Designing a minibinder for ribonuclease P protein

The target is the ribonuclease P protein component of a Candidatus Uhrbacteria bacterium: MVPKENRLRKREDFDRIWKQGRSRHGKLLGLRFAPNQDKVGRCGIMVGLKVSKRATRRNHLRRRIREALRREFLPILGAFDVIIMAHPQSAGASYVDIKKELAFLFGKAGLFKKSS

The starting design is an 82-residue minibinder: DLYPNYKKAYKLVKKAAKKYGGNLDDDDLDDVEDKLEEVLGDDFYVAISYDDDGNPTFVAYSEDGKRLYFNLKNAKLEFFEQ

The two are predicted to dock like this:
Amino acid sequence: MVPKENRLRKREDFDRIWKQGRSRHGKLLGLRFAPNQDKVGRCGIMVGLKVSKRATRRNHLRRRIREALRREFLPILGAFDVIIMAHPQSAGASYVDIKKELAFLFGKAGLFKKSS
Amino acid sequence: DLYPNYKKAYKLVKKAAKKYGGNLDDDDLDDVEDKLEEVLGDDFYVAISYDDDGNPTFVAYSEDGKRLYFNLKNAKLEFFEQ
């Protein structure tokens, strides 16, 4: 479960990112993102019907993404709002595959906290 | 007619709002999200969101610029094209 303070919450924030955000794409996942003013990273997840027509499969994928974010990335994410979008190729992806893809995309997009 | 899937989505949200009365856990929200995805079809991406009072809502986006918003507190649907 993603912590409450790290959840992308308001429709206005989703709209801003969807309309004006920058994008990065990998094989399994895509990101749309924009800076925020709240000093923490916030994430939302979108897994569409093209990934699987089976709700249990989509839910399993959403839960794996949430767990990877919670364990590995949210503690080190800079002040960005991020929508994570699953590509159809992610349907059979393992937790390790998801983690590697997120690390690559967040790194490529420059979203990690900067060291001082 | 562009409305048939949106009418089904509206009915779904209205039914969920009545059933849960704002007492949805994360599994309940995922269930409603899944049903919205199925009703709206392949062209939409759906996510769980919240209003300023903390009530659950859903946002849905298509690549061709359609946007839908669903509020479970008042069973309201909003639709925008661009």

The site has a hydrophobic patch, made of target F14, W18, M46 and M85, which the binder covers with its strands. The binder's acidic second helix faces target R58, R62, R63 and R66, while another basic stretch, target R9, K10 and R11, also meets the strands and a loop. All structures and changes in binding here are computed predictions, with nothing measured in the lab. Mutations are always in the binder, and each mutant is built on and compared with the best design so far.

Mutant 1. E38->D shortens a helix residue salt-bridged to target R58, and A47->T enlarges a strand residue resting on target F14 and M46. Computed binding goes down sharply, and the binder cannot be placed reliably. Lost reach or crowding could be responsible, but the pair does not separate them.

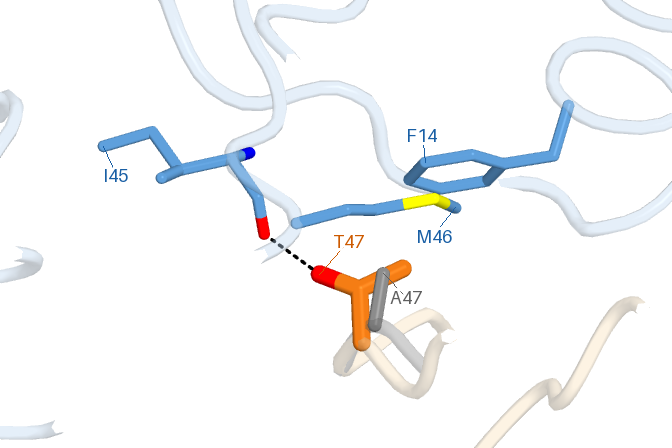
A47->T beside target F14, I45 and M46, with the old side chain gray, the new one orange and target residues blue. These views use one predicted model apiece and draw its polar contacts as dashes; the text follows the consensus of the predictions, so the two can differ.

Mutant 2. S49->M replaces a serine touching target F14, while Y61->R replaces a tyrosine that lies against target F14, D15, W18 and M46 and hydrogen-bonds to D15. The pair is computed to be very unfavorable. No dependable arrangement emerges, and either mutation could be the cause.

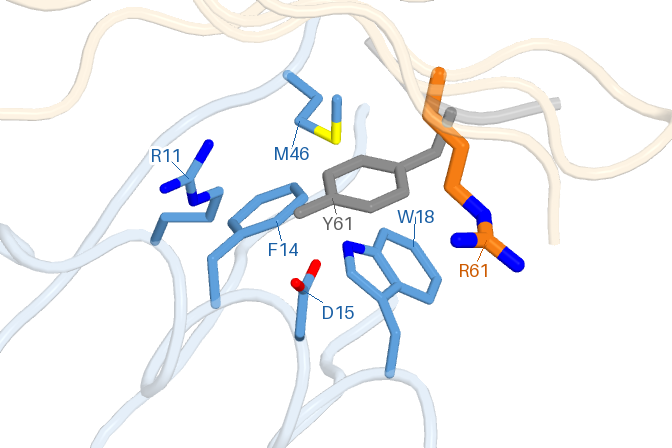
Y61->R with target R11, F14, D15, W18 and M46.

Mutant 3. Y61->R now comes alone, at the same junction of the hydrophobic patch and target D15. The modelled interface deteriorates severely, again leaving the binder's position uncertain. Arginine could in principle pair with the aspartate, but it probably cannot replace the ring's packing.

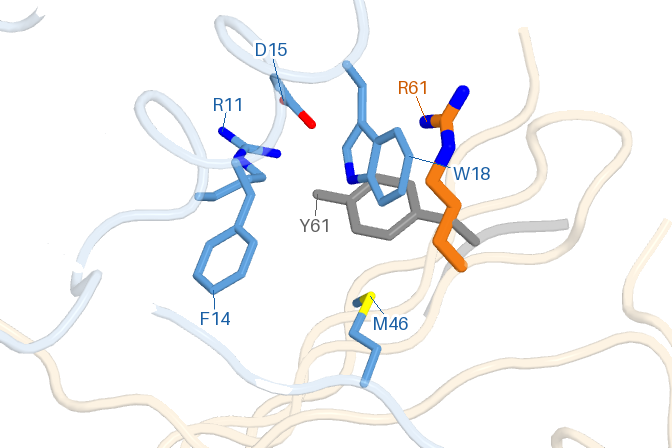
Y61->R near target F14, D15, W18 and M46.

Mutant 4. V59->A trims a second-strand residue that sits against target R11 and F14. Computed binding drops steeply, with no trustworthy complex to inspect. Removing two methyl groups plausibly leaves a gap beside the target's phenylalanine.

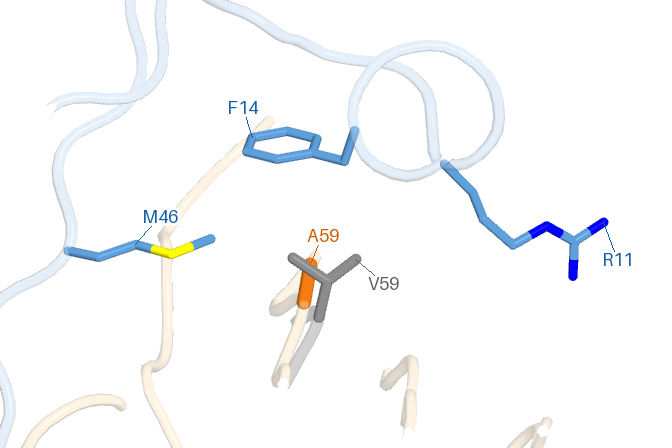
V59->A with target R11, F14 and M46.

Mutant 5. Y45->N puts a small amide in place of the first-strand ring covering target M46 and M85. This is computed to be highly unfavorable, and the binder has no settled placement. Asparagine is likely too short and polar to cover the methionines.

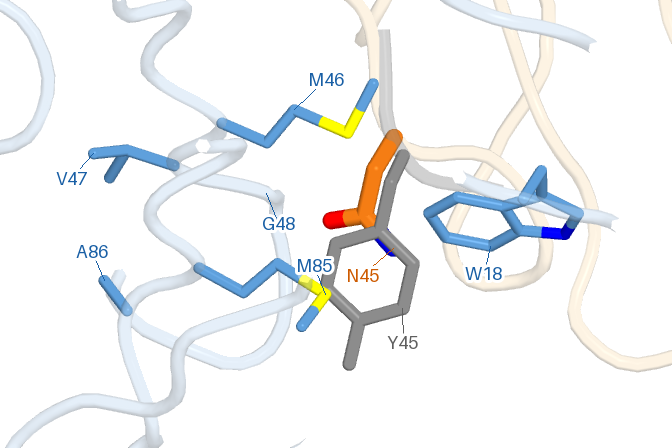
Y45->N with target W18, M46 and M85.

Mutant 6. Y45->K offers target M46 and M85 a long, charged chain instead of that ring. The modelled interface deteriorates greatly, and its geometry is uncertain. Together with asparagine, lysine suggests that this position needs a broad nonpolar surface as well as length.

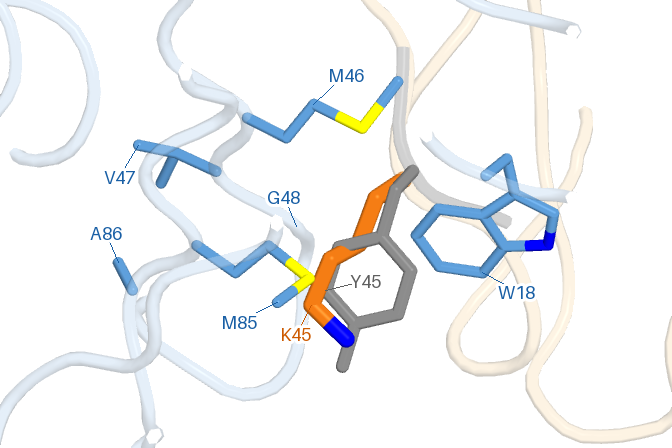
Y45->K with target W18, M46 and M85.

Mutant 7. D28->E alters a helix residue with no lasting target contact, and G54->D adds a side chain where the second strand grazes target R9. Computed binding goes up greatly. E28 still has no steady partner, but D54 forms a salt bridge with target R9, and binder Y50 gains a hydrogen bond to target R7. The new charge pair is a plausible reason, although neither mutation is tested alone. Both are carried forward in the best design so far.

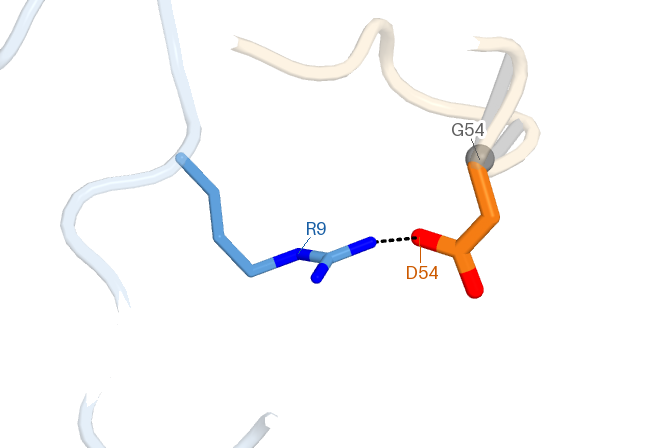
G54->D with target R9.

Mutant 8. S49->M, by itself, lengthens the first-strand serine next to target F14. The change is computed to be strongly unfavorable. Methionine reaches target R11 as well as F14, but binder Y45 loses its packing with target W18, and binder R67 with target K19. The extra bulk may prop the sheet away from the target.

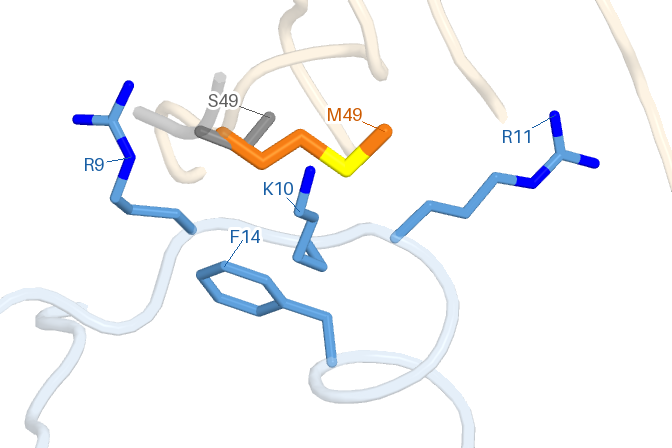
S49->M with target R9, K10, R11 and F14.

Mutant 9. Y50->Q changes a residue that hydrogen-bonds to target R7 and holds target R9 through packing and a backbone hydrogen bond. R67->E reverses a charge paired with target D15 and close to target K19. Computed binding falls a long way. Q50 keeps target R9 but loses R7, while E67 pairs with target K19 and sits near the like charge of D15. Binder Y69 also lets go of that aspartate. Both the lost ring and the repulsion may contribute.

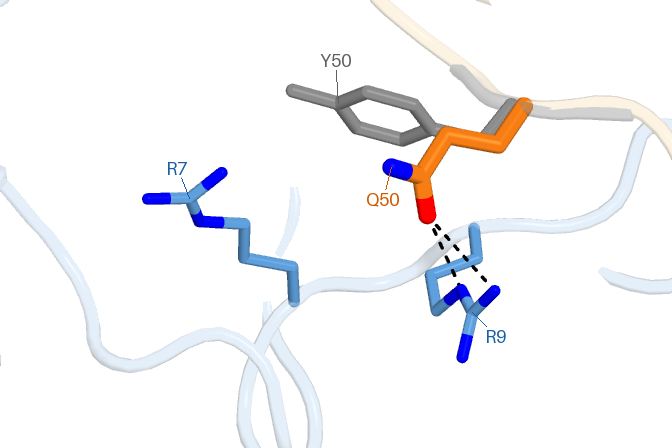
Y50->Q with target R7 and R9.

Mutant 10. E38->D alone shortens the acid paired with target R58. Computed binding is essentially unchanged, and the mutation is not kept. D38 retains the salt bridge, although binder D34 loses its own to target R58 and binder Y50 loses its bond to target R7. Either acid seems adequate here, which casts suspicion on A47->T in mutant 1, though the background differs.

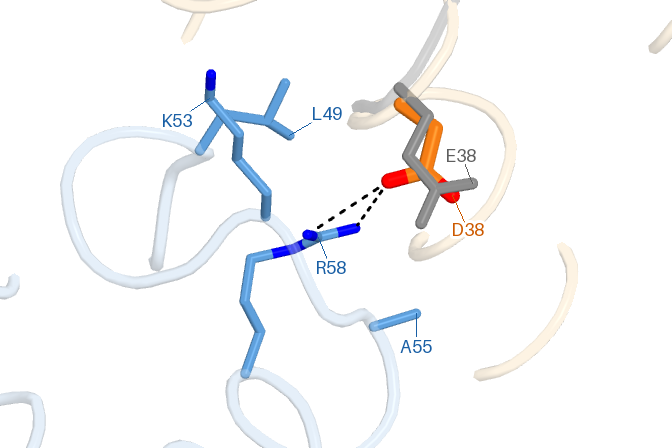
E38->D with target L49, K53, A55 and R58.

Mutant 11. A47->R enlarges the alanine against target F14 and M46, and D54->E extends the acid paired with target R9. The modelled interface deteriorates markedly. R47 touches the same residues and E54 pairs with target R9 and K10, but the binder's helix loses contacts with target M1, R62 and R66. Fitting arginine into an alanine's space may disturb the helix's seating, though its effect is not isolated.

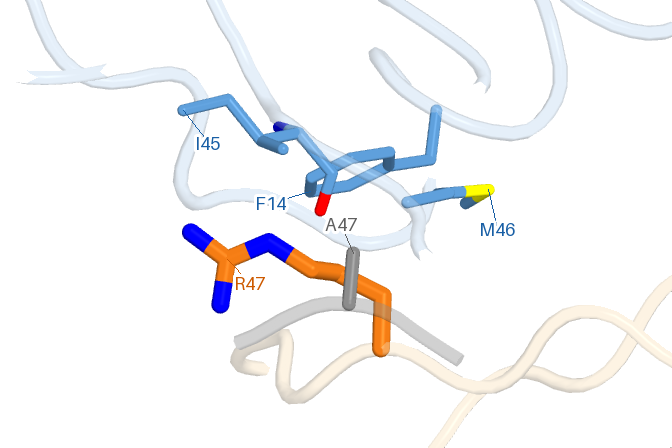
A47->R with target F14, I45 and M46.

Mutant 12. A47->F presents a ring to target F14 and M46 in place of a methyl group. Computed binding goes down steeply, and no reliable complex is predicted. Since even a hydrophobic replacement fares badly, and every mutant enlarging this residue does too, space is the likely constraint.

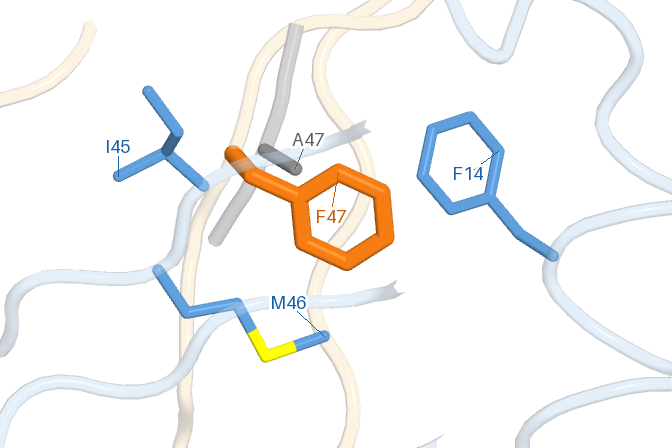
A47->F with target F14, I45 and M46.

Mutant 13. D30->P replaces a helix aspartate salt-bridged to target R63 and R66. It is computed to be unfavorable. Proline makes no lasting contact, binder E33 loses target R62, and binder Y45 loses target W18. The missing charge and proline's tendency to distort helices probably both matter.

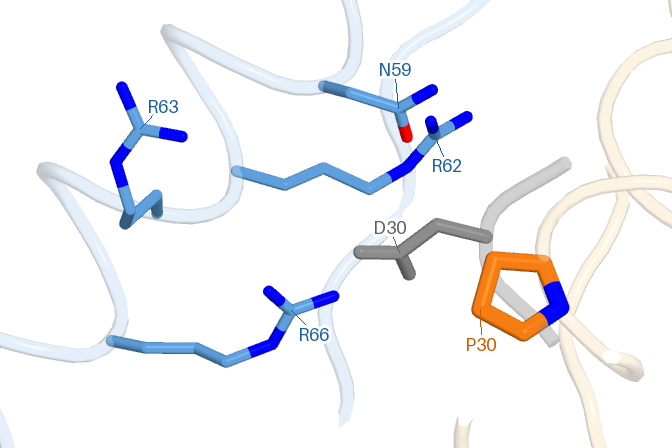
D30->P with target N59, R62, R63 and R66.

Mutant 14. E38->R reverses the charge paired with target R58, and S62->T alters a strand residue that only brushes target W18. Computed binding drops heavily. T62 remains peripheral, while R38 gives up the salt bridge and just grazes target L49. A positive charge beside the target's arginine is the likelier culprit, though the mutations are not separated.

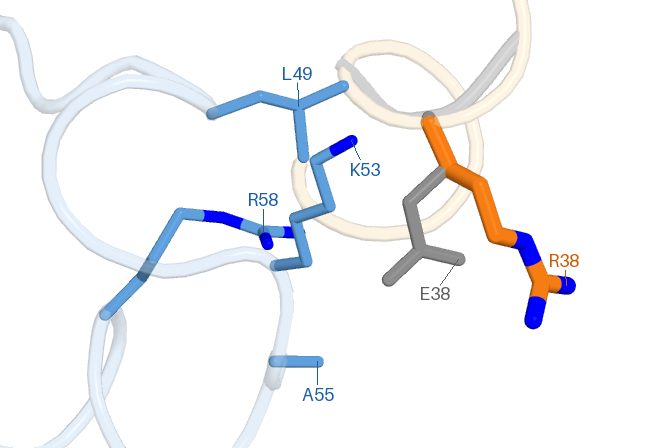
E38->R with target L49, K53, A55 and R58.

Mutant 15. Y50->D substitutes an acid for the tyrosine touching target R7 and R9. The modelled interface deteriorates badly. D50 keeps only the backbone hydrogen bond to target R9, and the binder shifts, its helix gaining contacts with target A55 and R58 while losing others with M1, R62 and R66. Even beside arginines, the ring appears to position the binder better than a negative charge does.

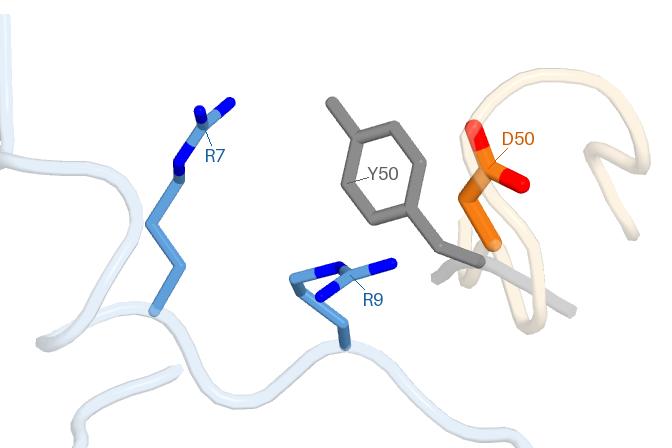
Y50->D with target R7 and R9.

Mutant 16. E38->F exchanges the acid paired with target R58 for an aromatic ring. Computed binding goes down. F38 merely skims target L49, K53 and R58, and binder D34 also loses its salt bridge to that arginine. Such loose packing apparently cannot replace the charge pair.

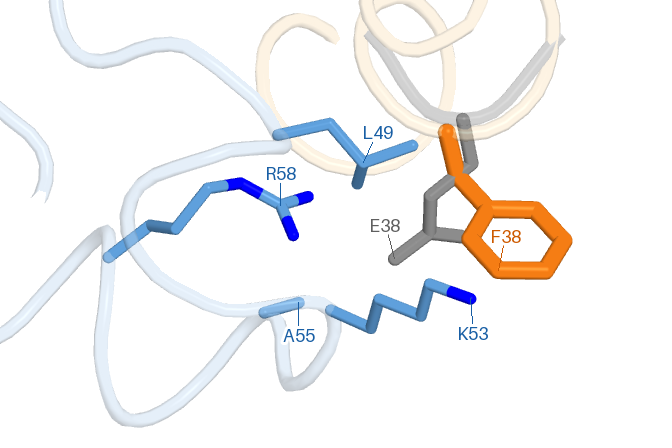
E38->F with target L49, K53, A55 and R58.

Mutant 17. D34->S neutralizes a helix residue that touches target A55 and N59 and salt-bridges to target R58 and R62. Y61->I replaces the ring spanning target F14, D15, W18 and M46. The combination is computed to be very unfavorable. S34 hydrogen-bonds to target N59 and R62, while I61 keeps target W18 and M46 but loses F14 and D15. That reduced coverage may explain the result, but this pair alone cannot establish it.

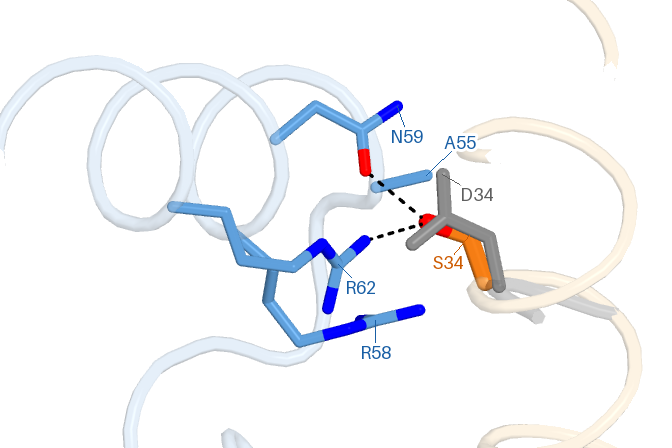
D34->S with target A55, R58, N59 and R62.

Mutant 18. E37->D shortens a helix acid bridging target R58 and R62, and D52->W replaces a loop acid paired with target K10. Computed binding falls sharply. D37 reaches only target R62, and W52 hardly meets target K10. Each mutation removes a salt bridge, so both may share the cost.

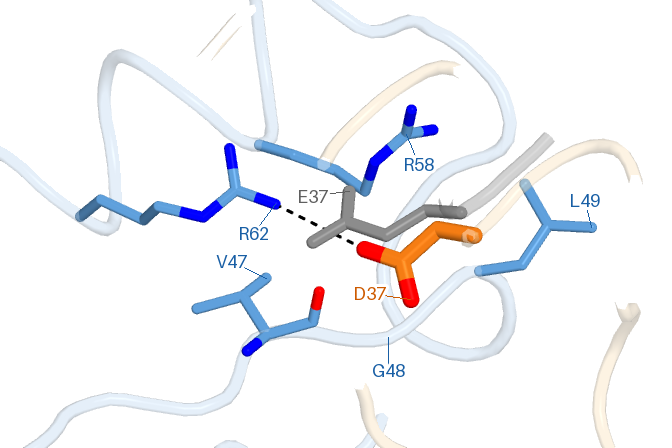
E37->D with target L49, R58 and R62.

Mutant 19. D34->S alone changes the aspartate among target A55, R58, N59 and R62. The modelled interface improves, and the mutation is kept. Serine gives up the salt bridges but retains the packing on target A55 and the backbone hydrogen bond to target R58, and it hydrogen-bonds to target N59 and R62. Binder E38 now also lies against target R58. A small neutral residue may fit better where neighboring acids already satisfy the arginines. This result also points to Y61->I as the problem in mutant 17.

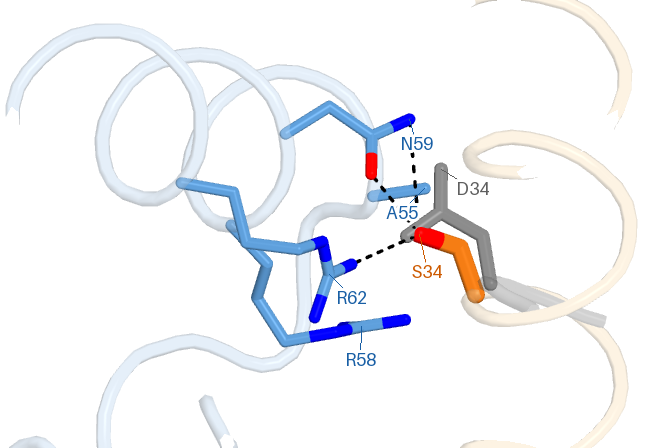
D34->S among target A55, R58, N59 and R62.

The best design overall is mutant 19, which carries D28->E, D34->S and G54->D. Its interface is confidently predicted, and its computed binding is far better than that of the starting design.

Final sequence: DLYPNYKKAYKLVKKAAKKYGGNLDDDELDDVESKLEEVLGDDFYVAISYDDDDNPTFVAYSEDGKRLYFNLKNAKLEFFEQ

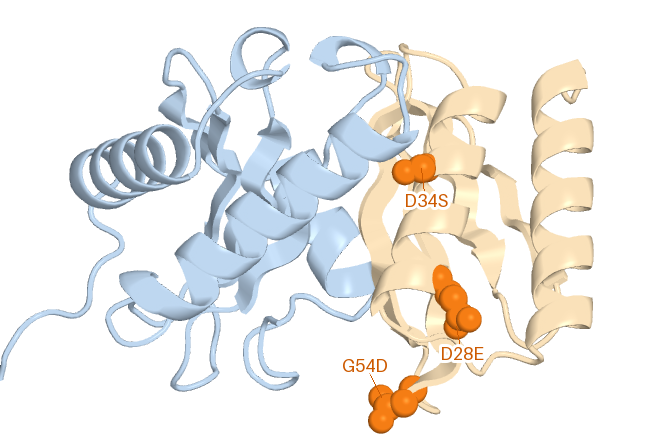
The final complex, with the target pale blue, the binder pale orange and side chains that differ from the start as orange spheres.

The predictions favor a binder whose sheet fits closely over target F14, W18, M46 and M85, with tyrosines at binder positions 45 and 61, valine at 59, and small residues at 47 and 49. They also favor binder Y50 against target R7 and R9, and the best design keeps binder R67 and Y69 on target D15.

Around this core, the favored design meets basic residues with acids: binder D30, E33, E37 and E38 face target R58, R62 and R66, while binder D52 and D54 pair with target K10 and R9. Position 38 accepts either acid, and position 34 does better with a hydrogen-bonding serine than with aspartate. The predictions argue against replacing the tyrosines at 45, 50 and 61, shrinking V59, enlarging A47 or S49, putting proline at 30, or removing the negative charge at 38.